# Antibody Mutations Against a Nitrite/Sulphite Reductase Domain

The target is a nitrite/sulphite reductase 4Fe-4S domain-containing protein from Bacillota.

Target sequence: MNMHAYLGGKMKTSVIIHGLHNEFSLDQMKACISLAEKYGGSFRHVVTGIQITGIDKDDKEALIAELPDGVTTVIHRGVNSLIACVGKGKCKNGQMETAELADYIERKHYGRKTSHKCKIGISGCGRNCPDSMVKDIAFIGTSQGFMLAVGGNTGMRPEAGKILMRKLSVEQAKKAADILIDWYAENGEPKERMGKLLERLGNPLENKTL

Starting antibody Fv, numbered sequentially along each chain: VH: QVQLKESGPGLVAPSQSLSITCTVSGFSLNKYGVNWVRQPPGKGLEWLGMILGNGGTAYNSALKSRLSISKDNSKSQVFLKMNSLHTDDTARYYCARADGFIIAYWGQGTTLTVSS VL: DIQMTQSPASLSASVGETVTITCRASGNINENLAWYQQKQGKSPQLLVYYADFLDDGVPSRFSGSGSGTQYSLKINSLQPEDFGSYYCQHVYRAPFTFGGGTKLEIK

This is the structural model for those sequences.
């Protein structure tokens, strides 16, 4: 940033925007382009999403309030990451479609407070392009439905998620996600990741009808 | 499309250090872990260690004091370093991409001979 | 650390036979197990992941099974191209150790 004096100048800022399950419709993109133009900003691709740069600091909240339905800012706490591959119908290796599950979880749970981070991966097949098995919640597509694993981490001793269920339909996967995230939000202790909670309290899906 | 290729010195004297480079293409090192596995002539596979997308590492417990794995994301390269080589370290060395922790893509391997 | 004990170390069988290779883990690995095939002079190739899922392109005569500490790879109706070495690996908790291998020879 240039530090020369601006009498009446405004500080510039940016916002990183996020479409549901990492997708933007054409209408959403058109709306975001129009908002960038309205506020004098530009687009930049960054690791965490699409960034609108060059916004006056005082305009940031107004821009965020005008984002189209299905577009939010990037969230850095709680349920703060959902990565889904393109899945069946868009990937030749896909065994399961991923978009419906991703949309459901993101609309209902993204940004929700939990005791620690909660990262979610949805893979359309066992190739695991989103690297789901090392995340807190993993849905991995197979020819017979989703496999569900919980408690992966990449800490000091890398550990795979524990496989809790197999052969879930999309509707069953939605219910499982609701139960897991509700359970984590209600029962997690400060700084406790989902895998540690699973060790402490056991499987919350045990004896549940999905 | 996913490819991994090892390159190393081929022949090294005992007590010296090994450095092998794994050059990858078709994927991002910040998203996928890379494993190192070796195979002595006529023997089985031995997991050496890995480096994760986030840069964290894990090592074979018996070799941990002699191993170091690092990477350069911008060059698409992963590095295996091993100190204090013995003749028993003679093997084919593979780098391989993990999907989760499952090794799905293997390099062709490179042979290291440790001989006086 | 979890160790993998693989048996048998070597196995001879005729084309058309069914063979079974086993792995025992020294602790529960919760189906986090992979099987690999290695043909002479080649890199290993993934066959089975998460104990019973076949990788793409693997013939259906291969199947994996098991839970807890006991796992098996079964090859029905053995074909000439199936000879080579087979390895299990747990992928549950680092270090991710391999079994000792099984050399499958076709008569």
């Amino acid at each position: 940033m240039n530090m020369h004096a601006y009498l009446g100048g405004k500080m510039k800022t940016s916002v990183i925007i996020h479409g549901l399950h990492n997708e933007f419709s054409l209408d959403q993109m058109k709306a975001c382009i129009s908002l960038a133009e309205k506020y004098g900003g530009s687009f930049r691709h960054v690791v965490t999403g699409i960034q609108i740069t060059g916004i006056d600091k005082d305009d940031k909240e107004a821009l965020i309030a005008e984002l189209p339905d299905g577009v939010t800012t990037v969230i850095h706490r709680g349920v703060n990451s959902l990565i889904a591959c393109v899945g069946k119908g868009k990937c030749k290796n896909g065994q399961m479609e991923t978009a419906e599950l991703a949309d459901y979880i993101e609309r209902k749970h993204y940004g929700r407070k939990t005791s620690h981070k909660c990262k979610i991966g949805i893979s359309g097949c066992g190739r695991n392009c989103p690297d789901s098995m090392v995340k807190d919640i993993a849905f991995i597509g197979t020819s017979q439905g989703f496999m569900l694993a919980v408690g992966g981490n990449t800490g000091m001793r890398p550990e795979a998620g524990k496989i809790l269920m197999r052969k879930l339909s999309v509707e069953q996967a939605k219910k499982a996600a609701d139960i897991l995230i509700d359970w984590y939000a209600e029962n997690g202790e400060p700084k406790e990741r989902m895998g540690k909670l699973l060790e402490r309290l056991g499987n919350p899906l045990e004896n549940k009808t999905l | 499309q996913v490819q991994l290729k090892e390159s190393g010195p081929g022949l090294v004297a005992p007590s010296q250090s090994l450095s092998i480079t794994c050059t990858v293409s078709g994927f991002s090192l910040n998203k996928y872990g890379v494993n190192w596995v070796r195979q002595p002539p006529g023997k089985g596979l031995e997991w050496l260690g890995m480096i994760l997308g986030n840069g964290g590492t894990a090592y074979n417990s018996a070799l941990k004091s002699r191993l170091s794995i690092s990477k350069d994301n911008s060059k698409s390269q992963v590095f295996l370093k091993m100190n204090s080589l013995h003749t028993d370290d003679t093997a084919r060395y593979y780098c391989a991409r993990a999907d989760g922790f499952i090794i799905a893509y293997w390099g062709q391997g490179t042979t290291l001979t440790v001989s006086s | 650390d979890i160790q993998m004990t693989q048996s048998p170390a070597s196995l001879s069988a005729s084309v058309g036979e069914t063979v079974t290779i086993t792995c025992r883990a020294s602790g529960n690995i919760n189906e986090n197990l992979a099987w690999y095939q290695q043909k002479q002079g080649k890199s290993p190739q993934l066959l089975v992941y998460y104990a019973d899922f076949l990788d793409d392109g693997v013939p259906s005569r291969f199947s994996g099974s098991g839970s807890g500490t006991q796992y098996s790879l079964k090859i029905n109706s053995l074909q000439p191209e199936d000879f080579g070495s087979y390895y299990c690996q747990h992928v549950y908790r680092a270090p991710f150790t391999f079994g000792g291998g099984t050399k499958l020879e076709i008569k």

All structures and binding outcomes here are computed predictions rather than measurements.

Round 1. Light-chain Asp55Pro is predicted to be deleterious relative to the starting design, our template, or best design so far. Asp55, in CDR-L2, forms a salt bridge with target Arg127. Proline removes the charge and constrains the backbone, and either effect may explain why the variant cannot be docked reliably.

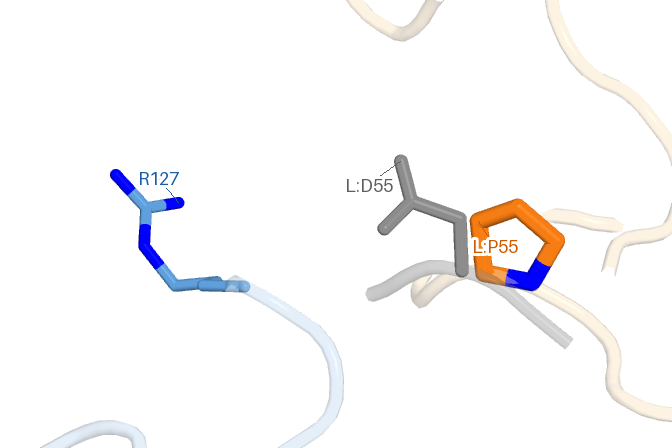
Light-chain Asp55Pro near target Arg127, with the old side chain gray, the new one orange and target residues blue. Each close-up shows one of several predicted models, with close polar atoms joined by dashes; the text counts only contacts that most of the models share.

Round 2. Heavy-chain Gly100Tyr/light-chain Tyr50Arg is a far poorer predicted binder. Gly100, in CDR-H3, hydrogen-bonds through its backbone to target Asp131, while Tyr50 rests against target Met133, Ile140 and Met147. The variant's placement is uncertain. Either crowding at the glycine site or charge on a nonpolar patch could be responsible.

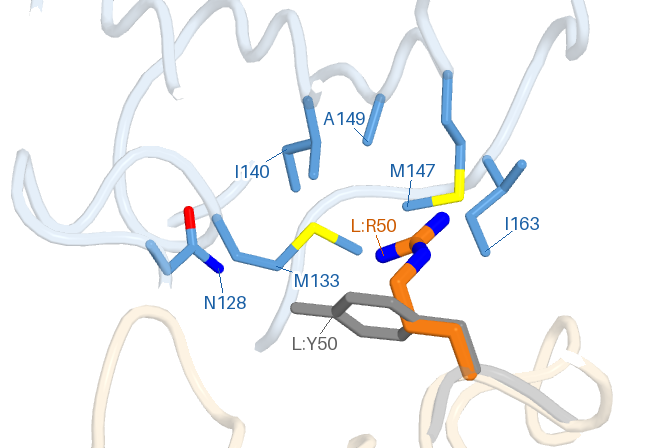
Light-chain Tyr50Arg overlaid on the template's pose, near target Met133, Ile140 and Met147.

Round 3. Light-chain Tyr92Leu is computed to be strongly unfavorable, with no dependable binding mode. Tyr92, in CDR-L3, shares a main-chain hydrogen bond with target Ala160. Leucine could in principle do the same, so the contacts do not explain the result.

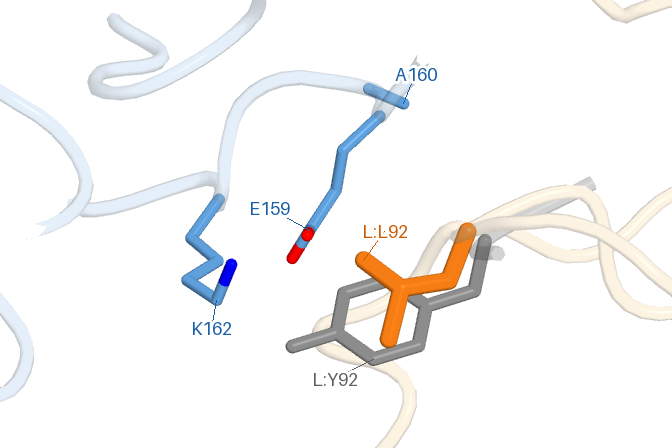
Light-chain Tyr92Leu near target Glu159, Ala160 and Lys162.

Round 4. Heavy-chain Ala58Arg is predicted to diminish binding sharply. The small CDR-H2 alanine touches target Pro158, whereas the arginine variant finds no clear orientation. A long cation may fit poorly here, particularly near target Arg157.

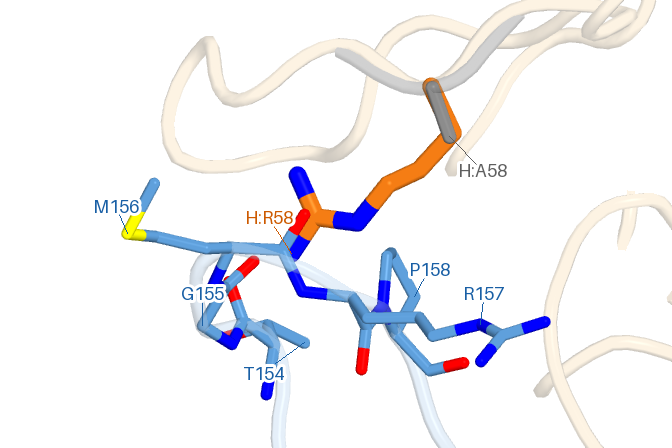
Heavy-chain Ala58Arg overlaid on the template's pose, near target Thr154, Arg157 and Pro158.

Round 5. Light-chain Asn30Tyr/Tyr92Ala is a much better predicted binder and becomes the template. Tyr30, in CDR-L1, keeps asparagine's contact with target Lys162 but not its hydrogen bond to the Ile163 backbone. Ala92 preserves the main-chain bond to target Ala160. Light-chain Asn32 gains a hydrogen bond to the target Gly161 backbone, and light-chain Arg93 adds packing against Glu159, while CDR-H2 loosens its hold on Thr154 and Pro158. The light chain may seat more snugly, but neither mutation can be credited alone.

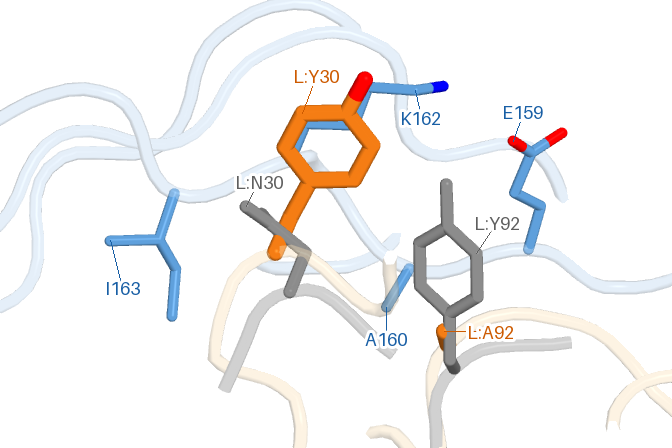
Light-chain Asn30Tyr/Tyr92Ala near target Ala160, Lys162 and Ile163.

Round 6. Heavy-chain Leu52Gln/light-chain Ala94Trp is markedly inferior by the score. Gln52 contacts target Pro158, which leucine only grazes. Trp94 also touches Pro158, but loses alanine's backbone hydrogen bonds to it and to Arg157, and the salt bridge from light-chain Asp1 to target Arg157 disappears. The bulky indole may push the loops apart, although the glutamine could contribute.

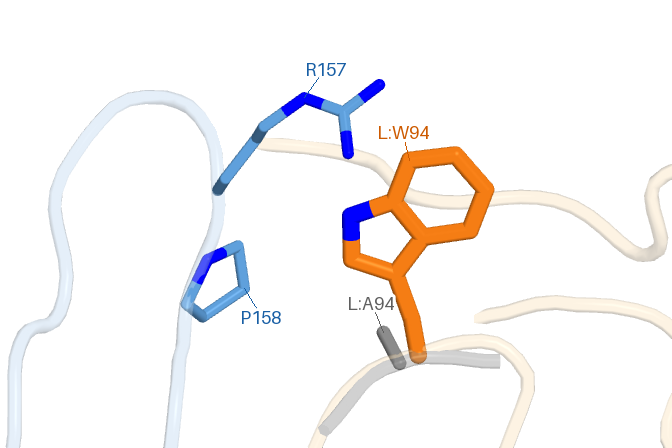
Light-chain Ala94Trp near target Arg157 and Pro158.

Round 7. Light-chain Phe96Val is predicted to be strongly deleterious. The CDR-L3 phenylalanine lies against target Pro158, while valine makes no lasting target contact. Heavy-chain Leu52 takes up contact with that proline as heavy-chain Ala58 loses it. Aromatic faces pair well with proline rings, and valine is probably too short to substitute.

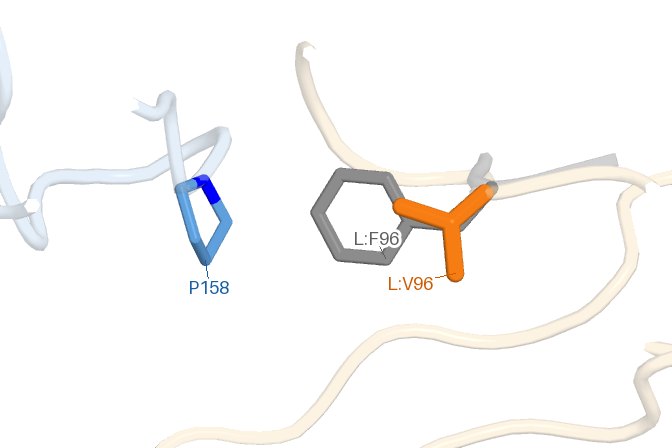
Light-chain Phe96Val near target Pro158.

Round 8. With light-chain Asn32Phe, predicted binding is greatly diminished and the docking becomes uncertain. The asparagine hydrogen-bonds to the backbone of target Gly161. A phenyl ring cannot supply that bond and may be too large for the space.

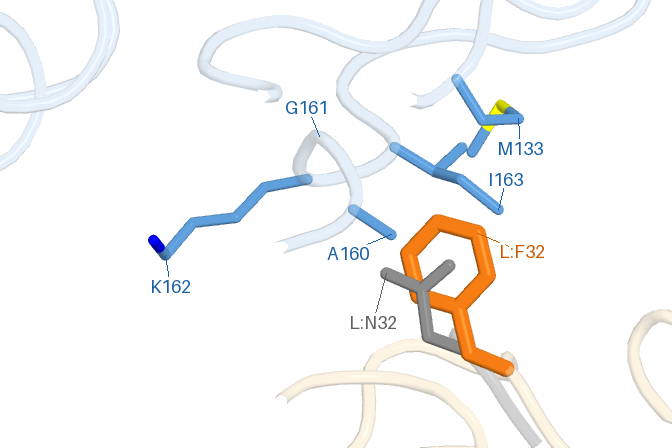
Light-chain Asn32Phe near target Met133, Gly161 and Ile163.

Round 9. Light-chain Tyr30Asp is computed to be highly unfavorable, leaving no well-defined complex. Tyrosine lies along target Lys162. Aspartate might seem a natural partner for lysine, but the result suggests that covering its hydrocarbon stem matters more than matching its charge.

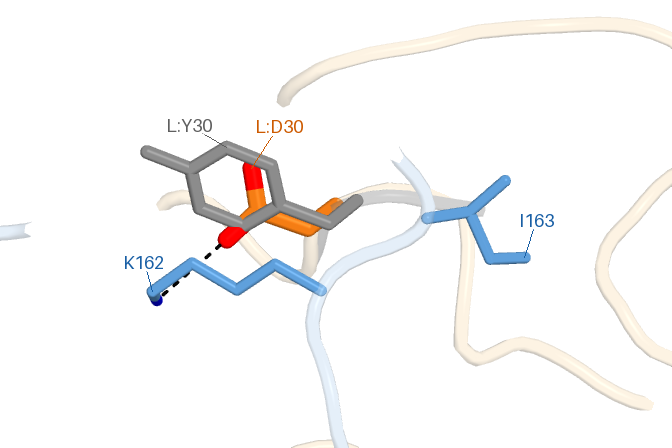
Light-chain Tyr30Asp near target Lys162 and Ile163.

Round 10. Light-chain Phe96Leu gives a poorer predicted binder. Like valine, leucine fails to stay in contact with target Pro158, and light-chain Ala94 also loses its main-chain bond to that residue. The penalty is smaller than valine's, perhaps because leucine fills more space, but hydrophobicity alone appears insufficient.

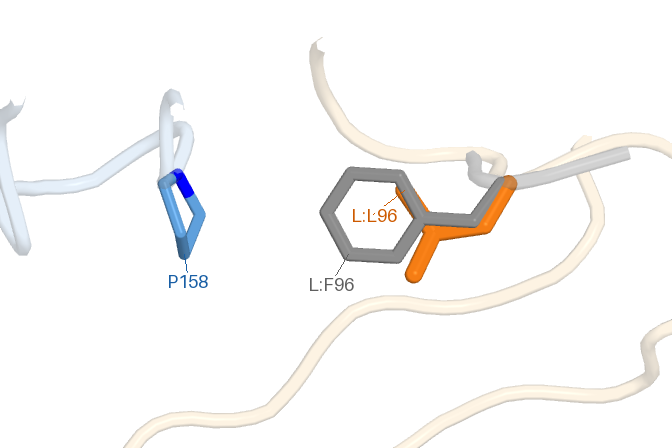
Light-chain Phe96Leu near target Pro158.

Round 11. Heavy-chain Phe101Arg/light-chain Asp56Lys is far inferior by the score. Phe101, in CDR-H3, nestles among target Val134, Pro158, Glu159 and Ala160, and Asp56 pairs with target Arg127 in this template. The variant cannot be placed with confidence. Lost aromatic packing and repulsion from Arg127 are both plausible causes.

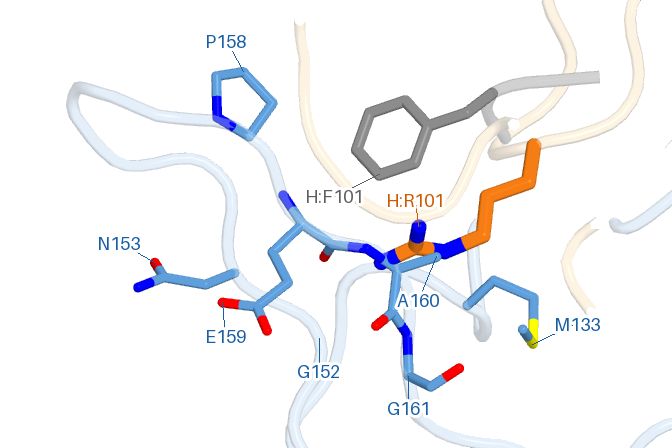
Heavy-chain Phe101Arg overlaid on the template's pose, near target Pro158, Glu159 and Ala160.

Round 12. Light-chain Tyr30Val is predicted to diminish binding severely, and no reliable arrangement emerges. Valine is nonpolar, but its short, branched side chain probably cannot reproduce tyrosine's flat contact with target Lys162.

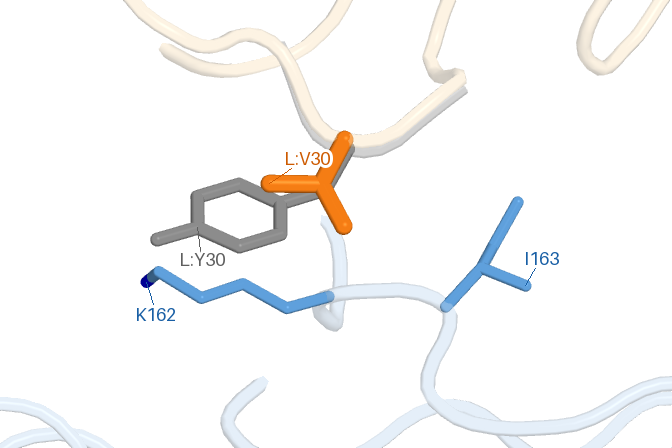
Light-chain Tyr30Val near target Lys162 and Ile163.

Round 13. Light-chain Glu31Arg/Asn32Ile is computed to be very unfavorable. Glu31 touches target Ile163 and forms a salt bridge with Arg166, while Asn32 bonds to the Gly161 backbone. The variant's position is unresolved. Arginine would set like charges together and isoleucine lacks the hydrogen-bonding amide, so either could do the damage.

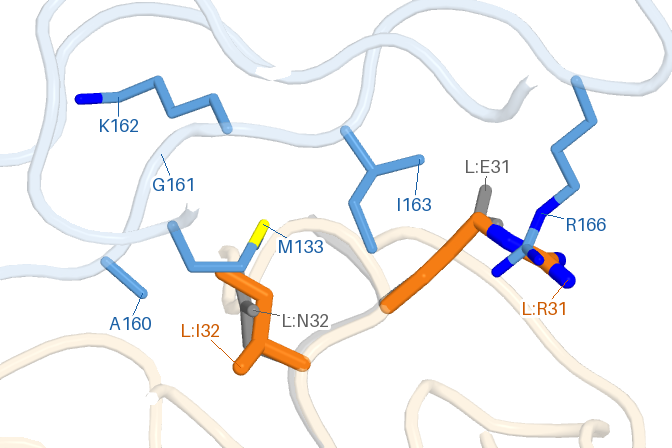
Light-chain Glu31Arg/Asn32Ile overlaid on the template's pose, near target Gly161, Ile163 and Arg166.

Round 14. Heavy-chain Asp99Lys is predicted to be beneficial and is carried forward. The CDR-H3 aspartate only brushes target Arg127 and Asn128. Lysine extends along Asn128, Cys129 and Asp131 and hydrogen-bonds to the Cys129 backbone. Heavy-chain Gly100 regains its bond to target Asp131, and light-chain Tyr49 gains one to the Gly126 backbone. Greater reach, and perhaps a positive charge near Asp131, seem to suit this loop.

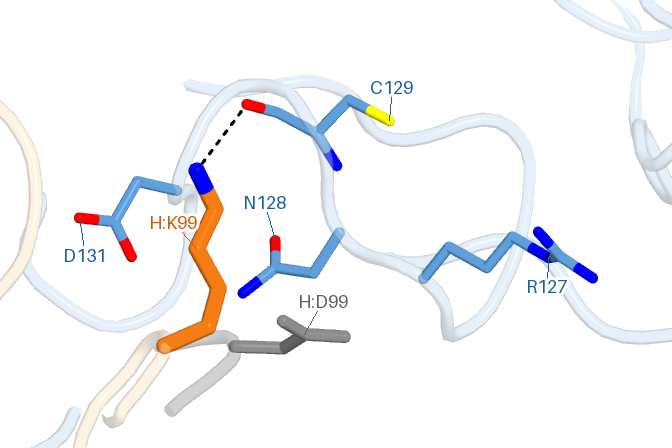
Heavy-chain Asp99Lys near target Asn128, Cys129 and Asp131.

Round 15. Heavy-chain Gly33Tyr is predicted to boost binding and joins the template. The CDR-H1 glycine makes no consistent contact, whereas tyrosine hydrogen-bonds to target Asp131 and leans against Val134. It appears to fill unused space with both a nonpolar ring and a polar tip.

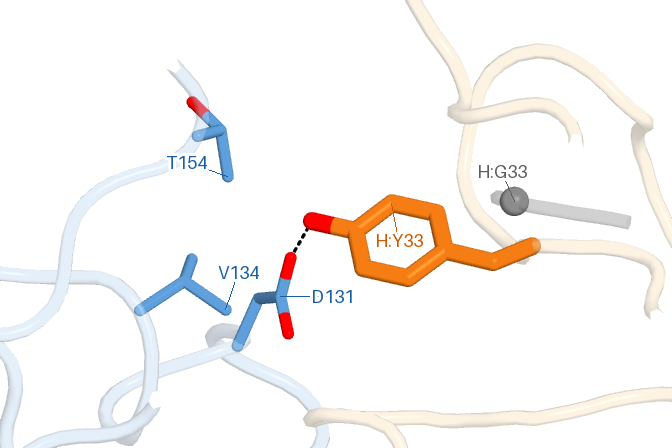
Heavy-chain Gly33Tyr near target Asp131, Val134 and Thr154.

Round 16. Light-chain Tyr30Asp, on the updated template, is again a far poorer predicted binder with no trustworthy docking. Tyr30 now adds a main-chain hydrogen bond with target Ile163 to its Lys162 contact. The heavy-chain gains evidently do not compensate for replacing it.

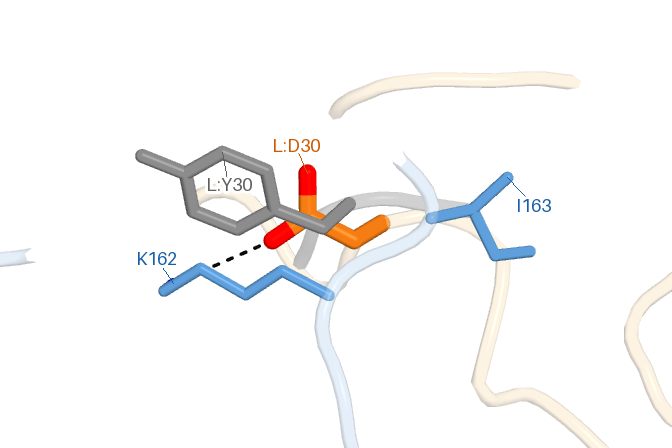
Light-chain Tyr30Asp near target Lys162 and Ile163.

Round 17. Heavy-chain Tyr33Phe/light-chain Ala94Ile is inferior by the score. Phe33 touches target Thr154 in place of Asp131 and Val134. Ile94 scarcely reaches target Pro158 and loses both of alanine's backbone bonds, and the light-chain Asp1 salt bridge to Arg157 breaks. The missing hydroxyl, the added bulk or both may be responsible.

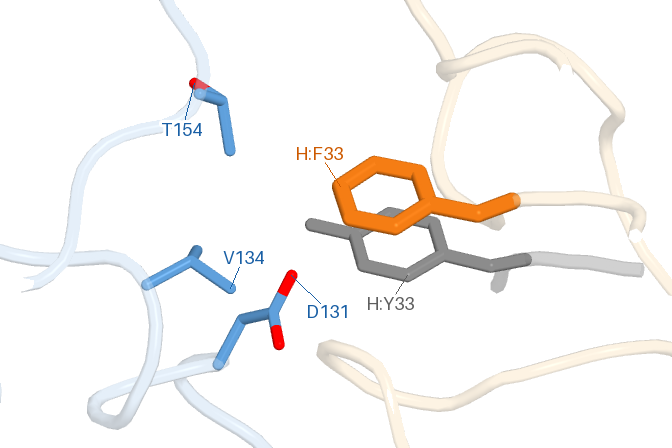
Heavy-chain Tyr33Phe near target Asp131, Val134 and Thr154.

The best design is the round 15 template, carrying heavy-chain Gly33Tyr/Asp99Lys and light-chain Asn30Tyr/Tyr92Ala. It is a far better predicted binder than the start, with a confidently modelled interface.

Final sequence: VH: QVQLKESGPGLVAPSQSLSITCTVSGFSLNKYYVNWVRQPPGKGLEWLGMILGNGGTAYNSALKSRLSISKDNSKSQVFLKMNSLHTDDTARYYCARAKGFIIAYWGQGTTLTVSS VL: DIQMTQSPASLSASVGETVTITCRASGNIYENLAWYQQKQGKSPQLLVYYADFLDDGVPSRFSGSGSGTQYSLKINSLQPEDFGSYYCQHVARAPFTFGGGTKLEIK

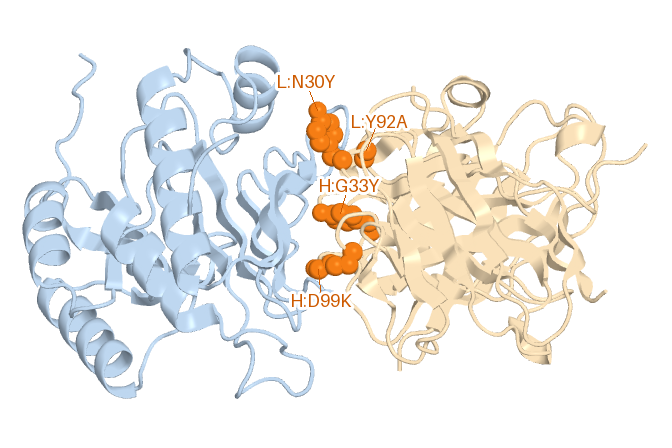
The final complex, with the target pale blue, the binder pale orange and side chains that differ from the start as orange spheres.

The predictions favor a binder that grips the target from Arg157 to Ile163 with aromatic rings and backbone hydrogen bonds. Light-chain Phe96 and heavy-chain Phe101 meet Pro158, and light-chain Tyr30 covers Lys162. Alanines at light-chain 92 and 94 and heavy-chain 58 accommodate this close approach, and light-chain Asn32 supplies an amide for Gly161. Around target Cys129 and Asp131, the favored partners are a long lysine at heavy-chain 99 and a hydrogen-bonding tyrosine at heavy-chain 33, with glycine retained at heavy-chain 100.

The best model also lays light-chain Tyr50 and Phe53 over the nonpolar patch around target Met147. Light-chain acids meet the target's arginines: Asp1 at Arg157, Glu31 and Asp52 at Arg166, and Asp56 at Arg127, with the neighboring Asp55 also worth keeping. The predictions argue against placing positive charge near these arginines, shrinking the aromatic anchors, or adding bulk where the backbones meet, although several of these preferences rest on paired mutations.